# Shaping a minibinder against a universal stress protein

A glutamate projects from a helix beside an exposed strand edge, at the centre of a site ringed by arginines. The target is a universal stress protein family member from Modestobacter roseus, and the binder is a 78-residue miniprotein.

Target sequence: MPAPSLLRVRRSSPVQPPEAAGPPPPGARRRLLAVVLDETDLDTLLPPAIAAAVLDDRPLTVAVLRPSPGWTIDAALVAALAVESERVTGQLTARAGARVRAAGLEPHVVVHHVRGLRGRRRATALTRALREVARRYDAEPIVRPLP

Starting binder: MITYHFEDLEEKRAYFIRMAAILAAAVKTGKLSPEEIAKFKKFLRQIAESKTNEVNLTFKSDEEFGEFMEIIAEAAKQ

Modelled complex:
């Protein structure tokens, strides 16, 4: 039961008067995680993730998943694919950060390169990548791309 | 700050080689300013200096990162 102590939106804690004190207690609200692959995901998945983070006063991580290029024999082809991939990565990352910042949240955008996103095992690769990002940042996934 | 995560050290190494090749090609065109070359080299250095499959890239903002990625993409057109 909460005592008549300080009511705080940013976190909830049954522990002593908190305002001047040290770190939040164990079990503080976890970071939220939004996972996106493309601009469609930014337009459809990011807004509800931002809304949840603002409403619950929780930090938000946006993980941009990018396909890891496969090996090819042709070095010129690999370079051309890498160029387009980096342009897309930059656009997604900048747009995600801007939207999170516009909502008054501190942007935290990570780029995670994933094997298998283009192959027959895409659903497995997405599941593995989501688990890894969630574990890495101790974050609760709240939106994810469909397999 | 932008974090790049790779599946393992081999993937990070392959990425570094690709980006280094792009820089080398772009320098030959003479279209990059000394400042742009320095930023590209700093980017590569950060990747090379990381001892793990994760690289923390030091950009002032996500907008600066996006602008840098456009520089990379534009340089590679040539």

Every structure and binding outcome here comes from computation, with nothing measured in the laboratory.

The binder's first strand pairs with target V111 and H113, while its first and third helices lie against the helix carrying that glutamate, E86. Substitutions always refer to the binder. Each design is built on, and compared with, the current lead, initially the starting sequence.

## The helical face and strand edge

Basically, R18D+A73R pushes predicted binding sharply downward. Binder R18 originally rests on target P69, and A73 on target R87. The variant has no reliable docked structure, so explanations are tentative: aspartate may be too short, and the new arginine may repel R87.

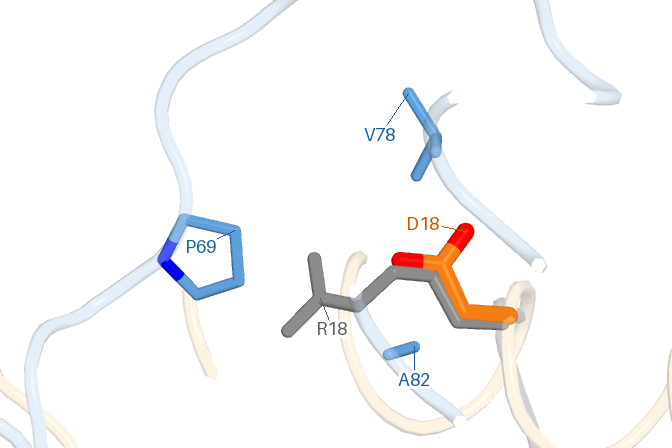
R18D overlaid on the earlier pose near target P69, V78 and A82, with the old side chain gray, the new one orange and target residues blue. Here and below, any dashes link polar atoms that lie close in one sampled model; a bond that most other predictions lack is treated as absent in the text.

F6N+E7D+G66L greatly weakens predicted binding and leaves the binder's placement uncertain. In the lead, F6 lies against target H113, E7 pairs with target R115 and R128, and G66 grazes target G90 and A94. Losing the ring or crowding the helices could be responsible.

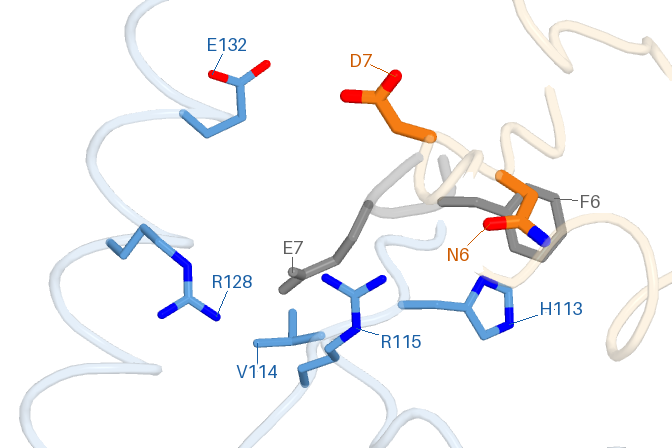
E7D and F6N overlaid on the earlier pose near target H113, R115 and R128.

Set against the current lead, the M19W+D62Y variant is predicted to bind far tighter, and it takes over. W19 keeps methionine's contact with target E86 and adds V83. Binder position 62 gives up a salt bridge to target R101 and contacts with A94, G97 and A98. Its tyrosine instead lies against target T93, P107, H108 and V109, hydrogen bonding to the V109 backbone. Both rings plausibly bury more surface, though their contributions cannot be separated.

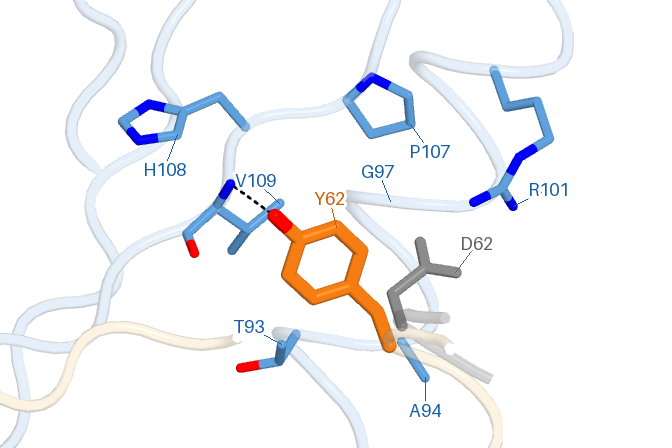
D62Y among target T93, R101, P107, H108 and V109.

## The loops and the target's arginines

E7R+K77R drives predicted binding steeply down. Binder position 7 loses its salt bridge to target R128 and brings positive charge close to R115, which also loses its pairing with binder D8. Position 77 remains a positive charge near target R87. The charge reversal is the likelier culprit.

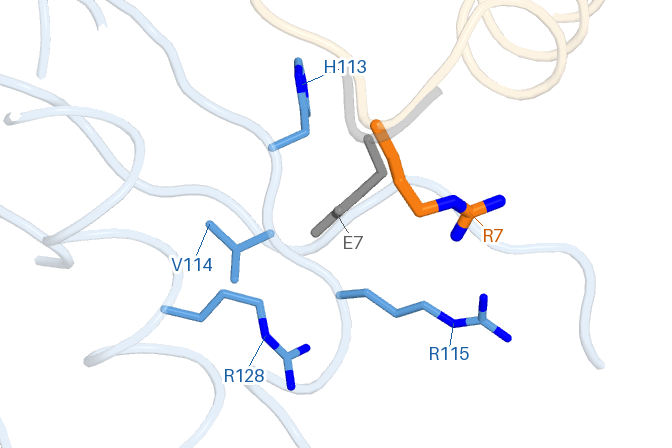
E7R beside target R115 and R128.

N53D improves predicted binding and joins the lead. The binder's asparagine has no consistent partner, whereas aspartate forms a salt bridge with target R136. Binder H5 also gains hydrogen bonds to target R136 and Y137, although Y4 loses contact with target E86. Adding charge with little change in size appears to suit this basic patch.

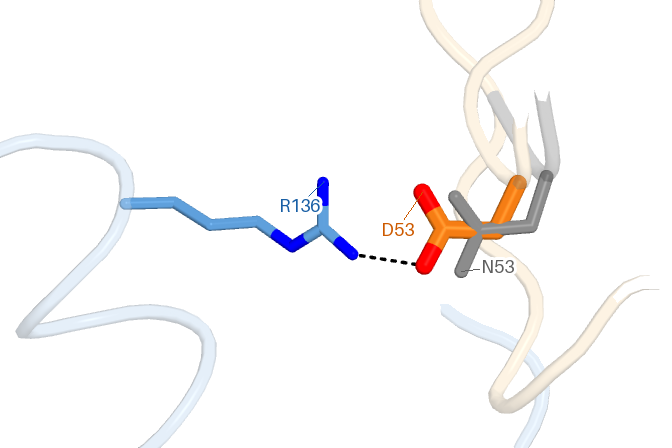
N53D beside target R136.

Compared with that lead, E7D+Y15F+A76Y is expected to bind tighter, and all three substitutions carry forward. The shorter D7 keeps target R128 and trades its salt bridge with R115 for a hydrogen bond to H112. F15 cannot hydrogen bond to target E86, but binder Y4 resumes that role. Y76 covers target A80 as well as V83, plausibly a better match for this nonpolar patch than alanine.

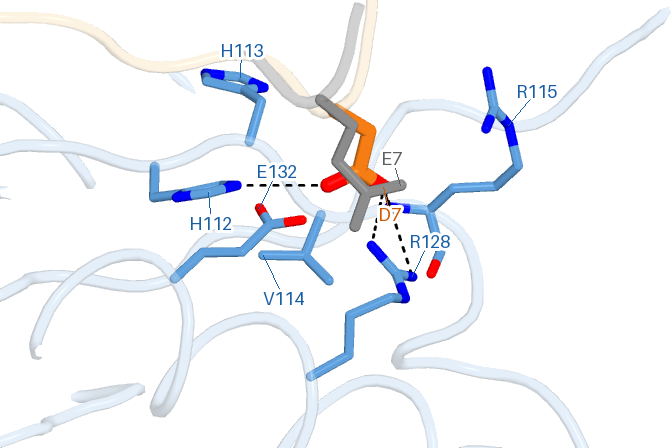
E7D near target H112, R115 and R128.

E11Q moves predicted binding essentially nowhere, so the lead keeps glutamate. Glutamine loses the salt bridge to target R115 but retains the hydrogen bond to S68 and adds one to the H113 backbone. These polar contacts may offset the missing charge.

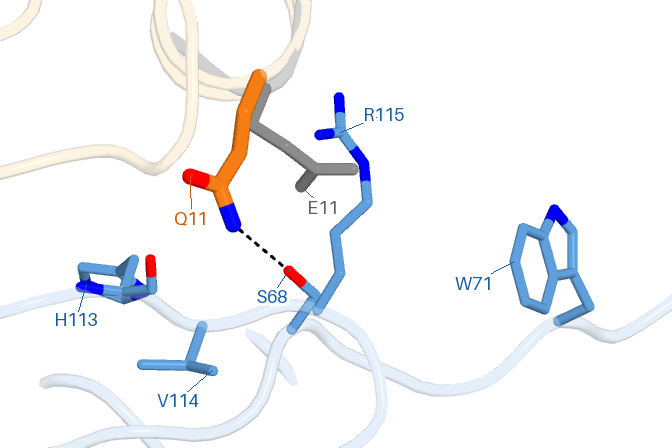
E11Q near target S68, H113 and R115.

## The third helix and paired strand

E70A has no clear effect on predicted binding and is not kept. Binder E70 forms a salt bridge with target R87 and a hydrogen bond with Q91, while alanine only brushes R87. Exposed polar pairs compete with water, which may explain why these seem dispensable.

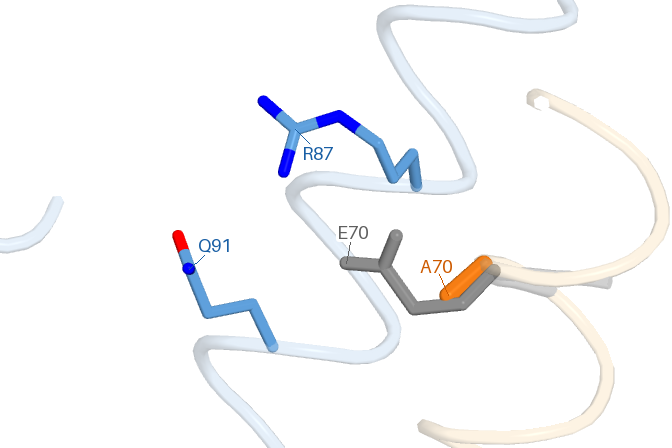
E70A opposite target R87 and Q91.

The I2V+Y4L+E63Y variant is predicted to bind far more weakly than the current lead, with no dependable binding arrangement. Binder I2 and E63 have only glancing contacts, but Y4 lies against target V111 and H113 and hydrogen bonds to E86. Leucine lacks both ring and hydroxyl, making it a reasonable suspect.

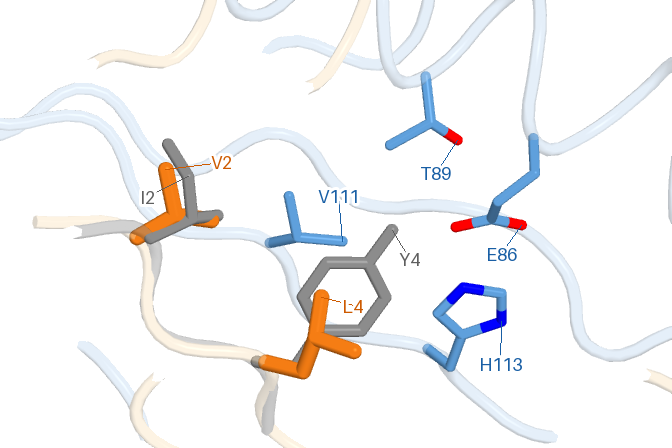
Y4L and I2V overlaid on the earlier pose near target E86, V111 and H113.

H5E+R18V+M69Y sends predicted binding sharply lower. E5 preserves the strand pairing and forms a salt bridge with target R136, but loses V110. V18 retains target V78 while losing P69 and A82. Binder Y69 adds a hydrogen bond to target E86, though Y4 stops resting against that residue. The new polar contacts may not repay the lost packing.

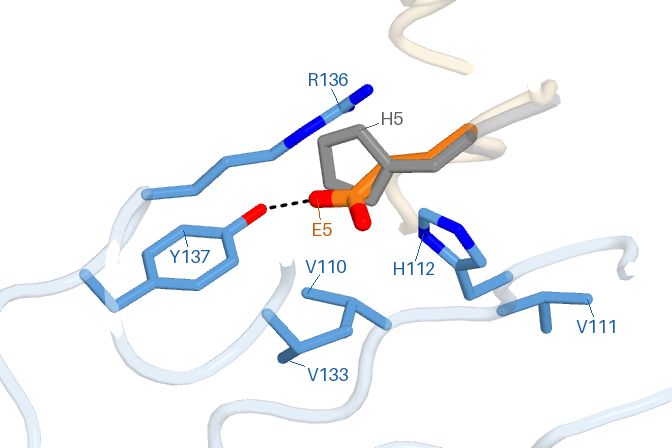
H5E near target V110, H112, R136 and Y137.

Y62F+G66N+E70P greatly reduces predicted binding, and the complex cannot be modelled with confidence. Phenylalanine lacks the hydroxyl available to bond with the target V109 backbone, and asparagine adds bulk opposite target G90. Proline removes the R87 pairing and may also distort the binder's helix. Any of these could contribute.

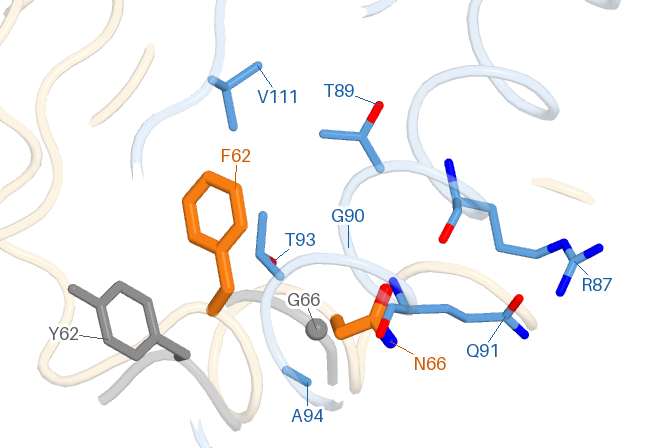
Y62F and G66N overlaid on the earlier pose near target G90, T93 and A94.

## The first loop and flanking helices

Relative to the current lead, D7E+W19F+E70D is expected to bind more weakly. E7 keeps target R128 but loses H112 and V114. F19 still touches target V83 and E86 and adds A82, while D70 keeps R87 but loses Q91. Since position 70 tolerates alanine, the smaller ring at 19 is a candidate cause, though the contacts do not settle it.

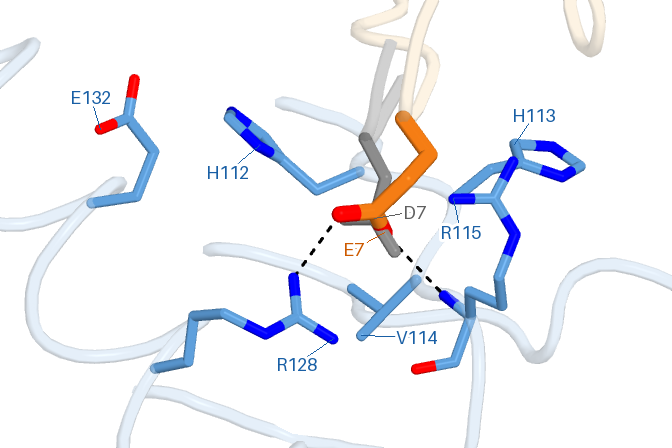
D7E near target H112, V114 and R128.

E11W+M69W pushes predicted binding downward. W11 touches target S68, W71 and R115 but forfeits glutamate's hydrogen bond and salt bridge. Binder W69 gains no partner beyond target E86, and Y4 again loses its packing there. Lost polar contacts or crowding may outweigh the added surface.

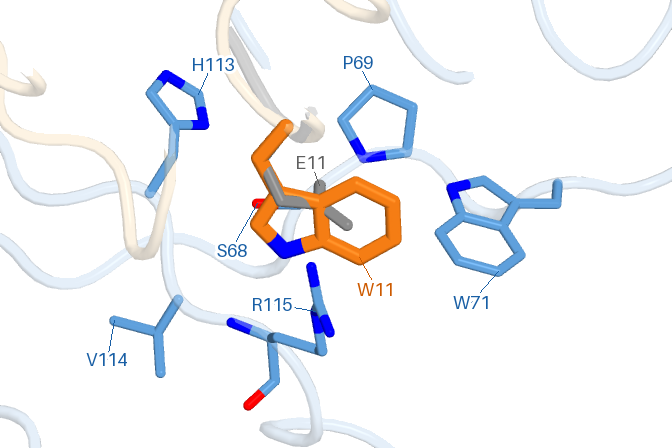
E11W near target S68, W71 and R115.

I22V+F65L+Y76H weakens predicted binding. V22 retains target A79 and V83, but L65 loses target G90 and H76 loses target A80. All three side chains shrink, suggesting thinner coverage of the target helix.

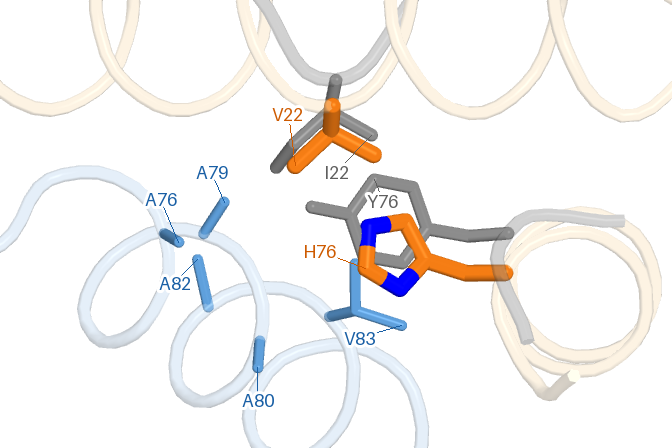
I22V and Y76H facing target A79, A80 and V83.

The D7E variant and the current lead are predicted to bind about equally, so aspartate stays. Glutamate gives up its hydrogen bond to target H112 but pairs with both R115 and R128. Either acid seems to serve, suggesting that the earlier outcomes involving this swap owe more to the accompanying substitutions.

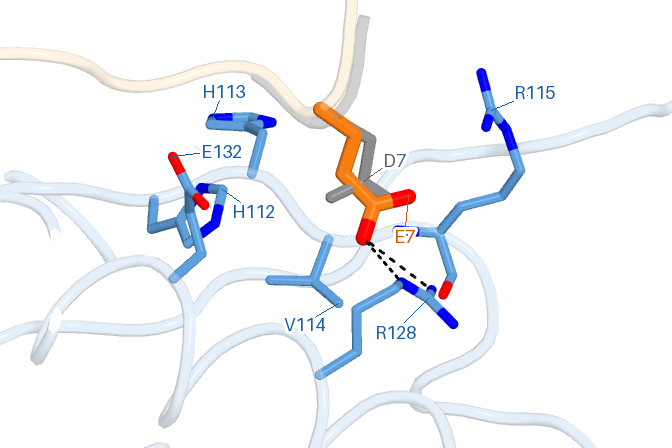
D7E near target H112, R115 and R128.

A14M+A73M moves predicted binding downward. M14 reaches target W71 from a position with no regular partner, and M73 extends from target R87 to V83 and E84. These added contacts do not explain the decline, although restraining flexible side chains can carry a cost.

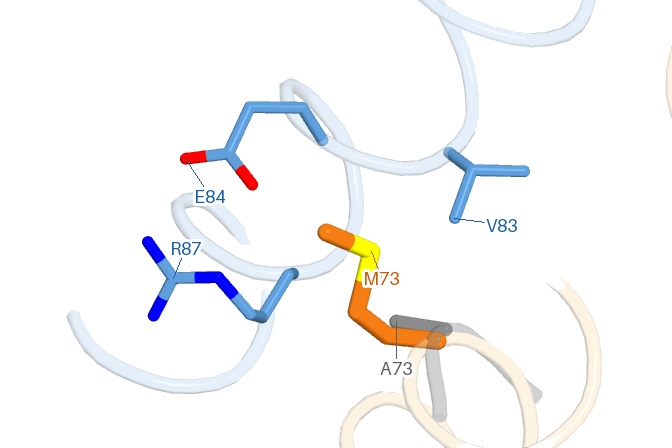
A73M beside target V83, E84 and R87.

Y62R severely weakens predicted binding, leaving no trustworthy docked model. It removes the ring that lies against target T93 and P107 through V109. The starting design docks with aspartate here, so placing positive charge near target R101 may be an additional problem.

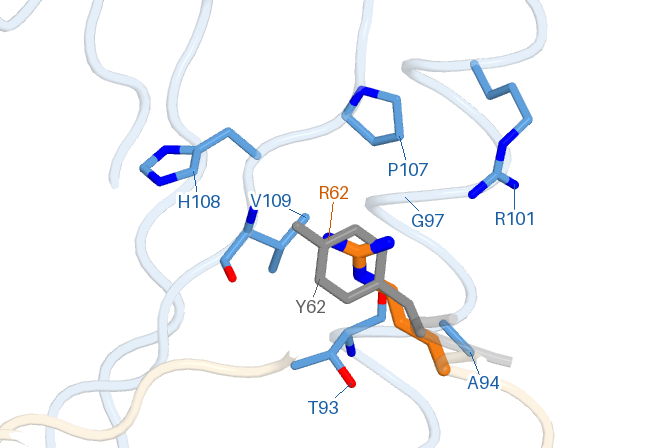
Y62R overlaid on the earlier pose near target T93, R101, P107 and V109.

Against the current lead, D7S+F15V+D53P is predicted to bind less tightly. S7 hydrogen bonds to target S68 and R115 but loses the R128 salt bridge. V15 loses target E86 and H113, and P53 loses target R136. Both charge pairing and aromatic packing diminish, and either could matter.

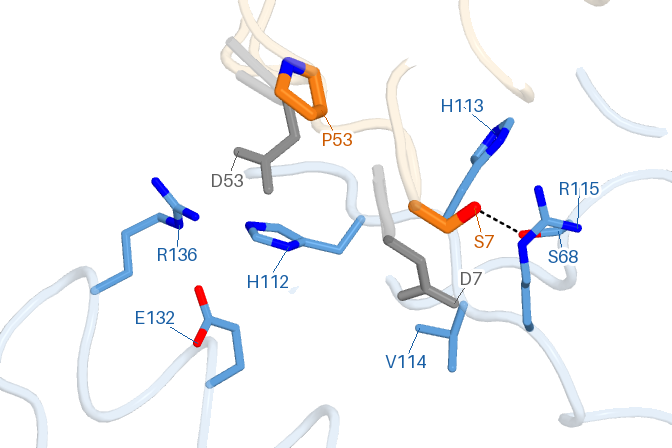
D7S and D53P with target S68, R115 and R136.

I2M+D7Q+M69R pushes predicted binding far downward. M2 gains target T93, and R69 forms a salt bridge with target E86, but neutral Q7 loses target R128 and H112. Binder F15 also slips off target H113. The missing acid and a bulkier residue beside E86 are both plausible causes.

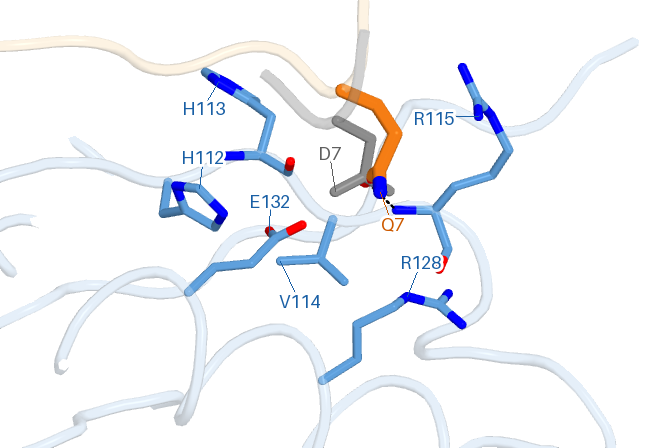
D7Q near target H112, R115 and R128.

## The whole interface

The best design carries E7D+Y15F+M19W+N53D+D62Y+A76Y. It has a confidently modelled interface and is predicted to bind far better than the start.

Final binder: MITYHFDDLEEKRAFFIRWAAILAAAVKTGKLSPEEIAKFKKFLRQIAESKTDEVNLTFKSYEEFGEFMEIIAEAYKQ

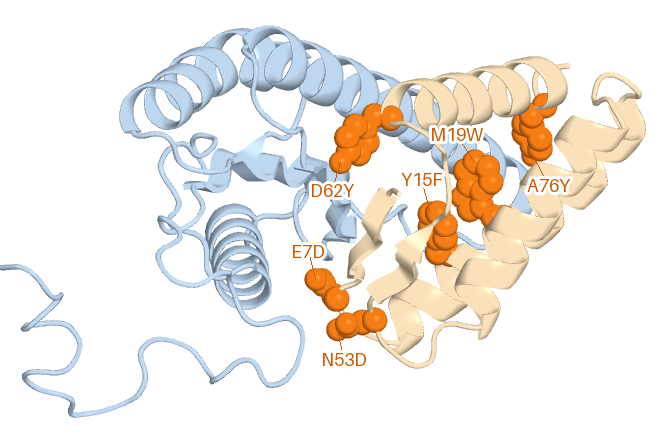
The final complex, with the target pale blue, the binder pale orange and side chains that differ from the start as orange spheres.

The predictions favor a binder whose positions 3 to 5 pair with target V111 and H113, with Y4 reaching E86 and H5 lying against V110, H112, R136 and Y137. They favor acids at binder positions 7 and 53, facing target R128 and R136. Either aspartate or glutamate serves at 7, while glutamine is tolerated at 11 and alanine at 70.

Aromatic side chains appear to suit the remaining surface: binder Y62 beside target P107 through V109, and F15, W19, F65 and Y76 along the target helix. The long binder R18 is worth keeping against target P69, V78 and A82. Most of these preferences come from combined substitutions, so they are less certain than the benefit of D53.

The predictions argue against arginine at binder position 62 and, more tentatively, against losing the acid at 7, shrinking the interface rings, or enlarging M69 and A73. Extra contacts alone do not ensure tighter predicted binding.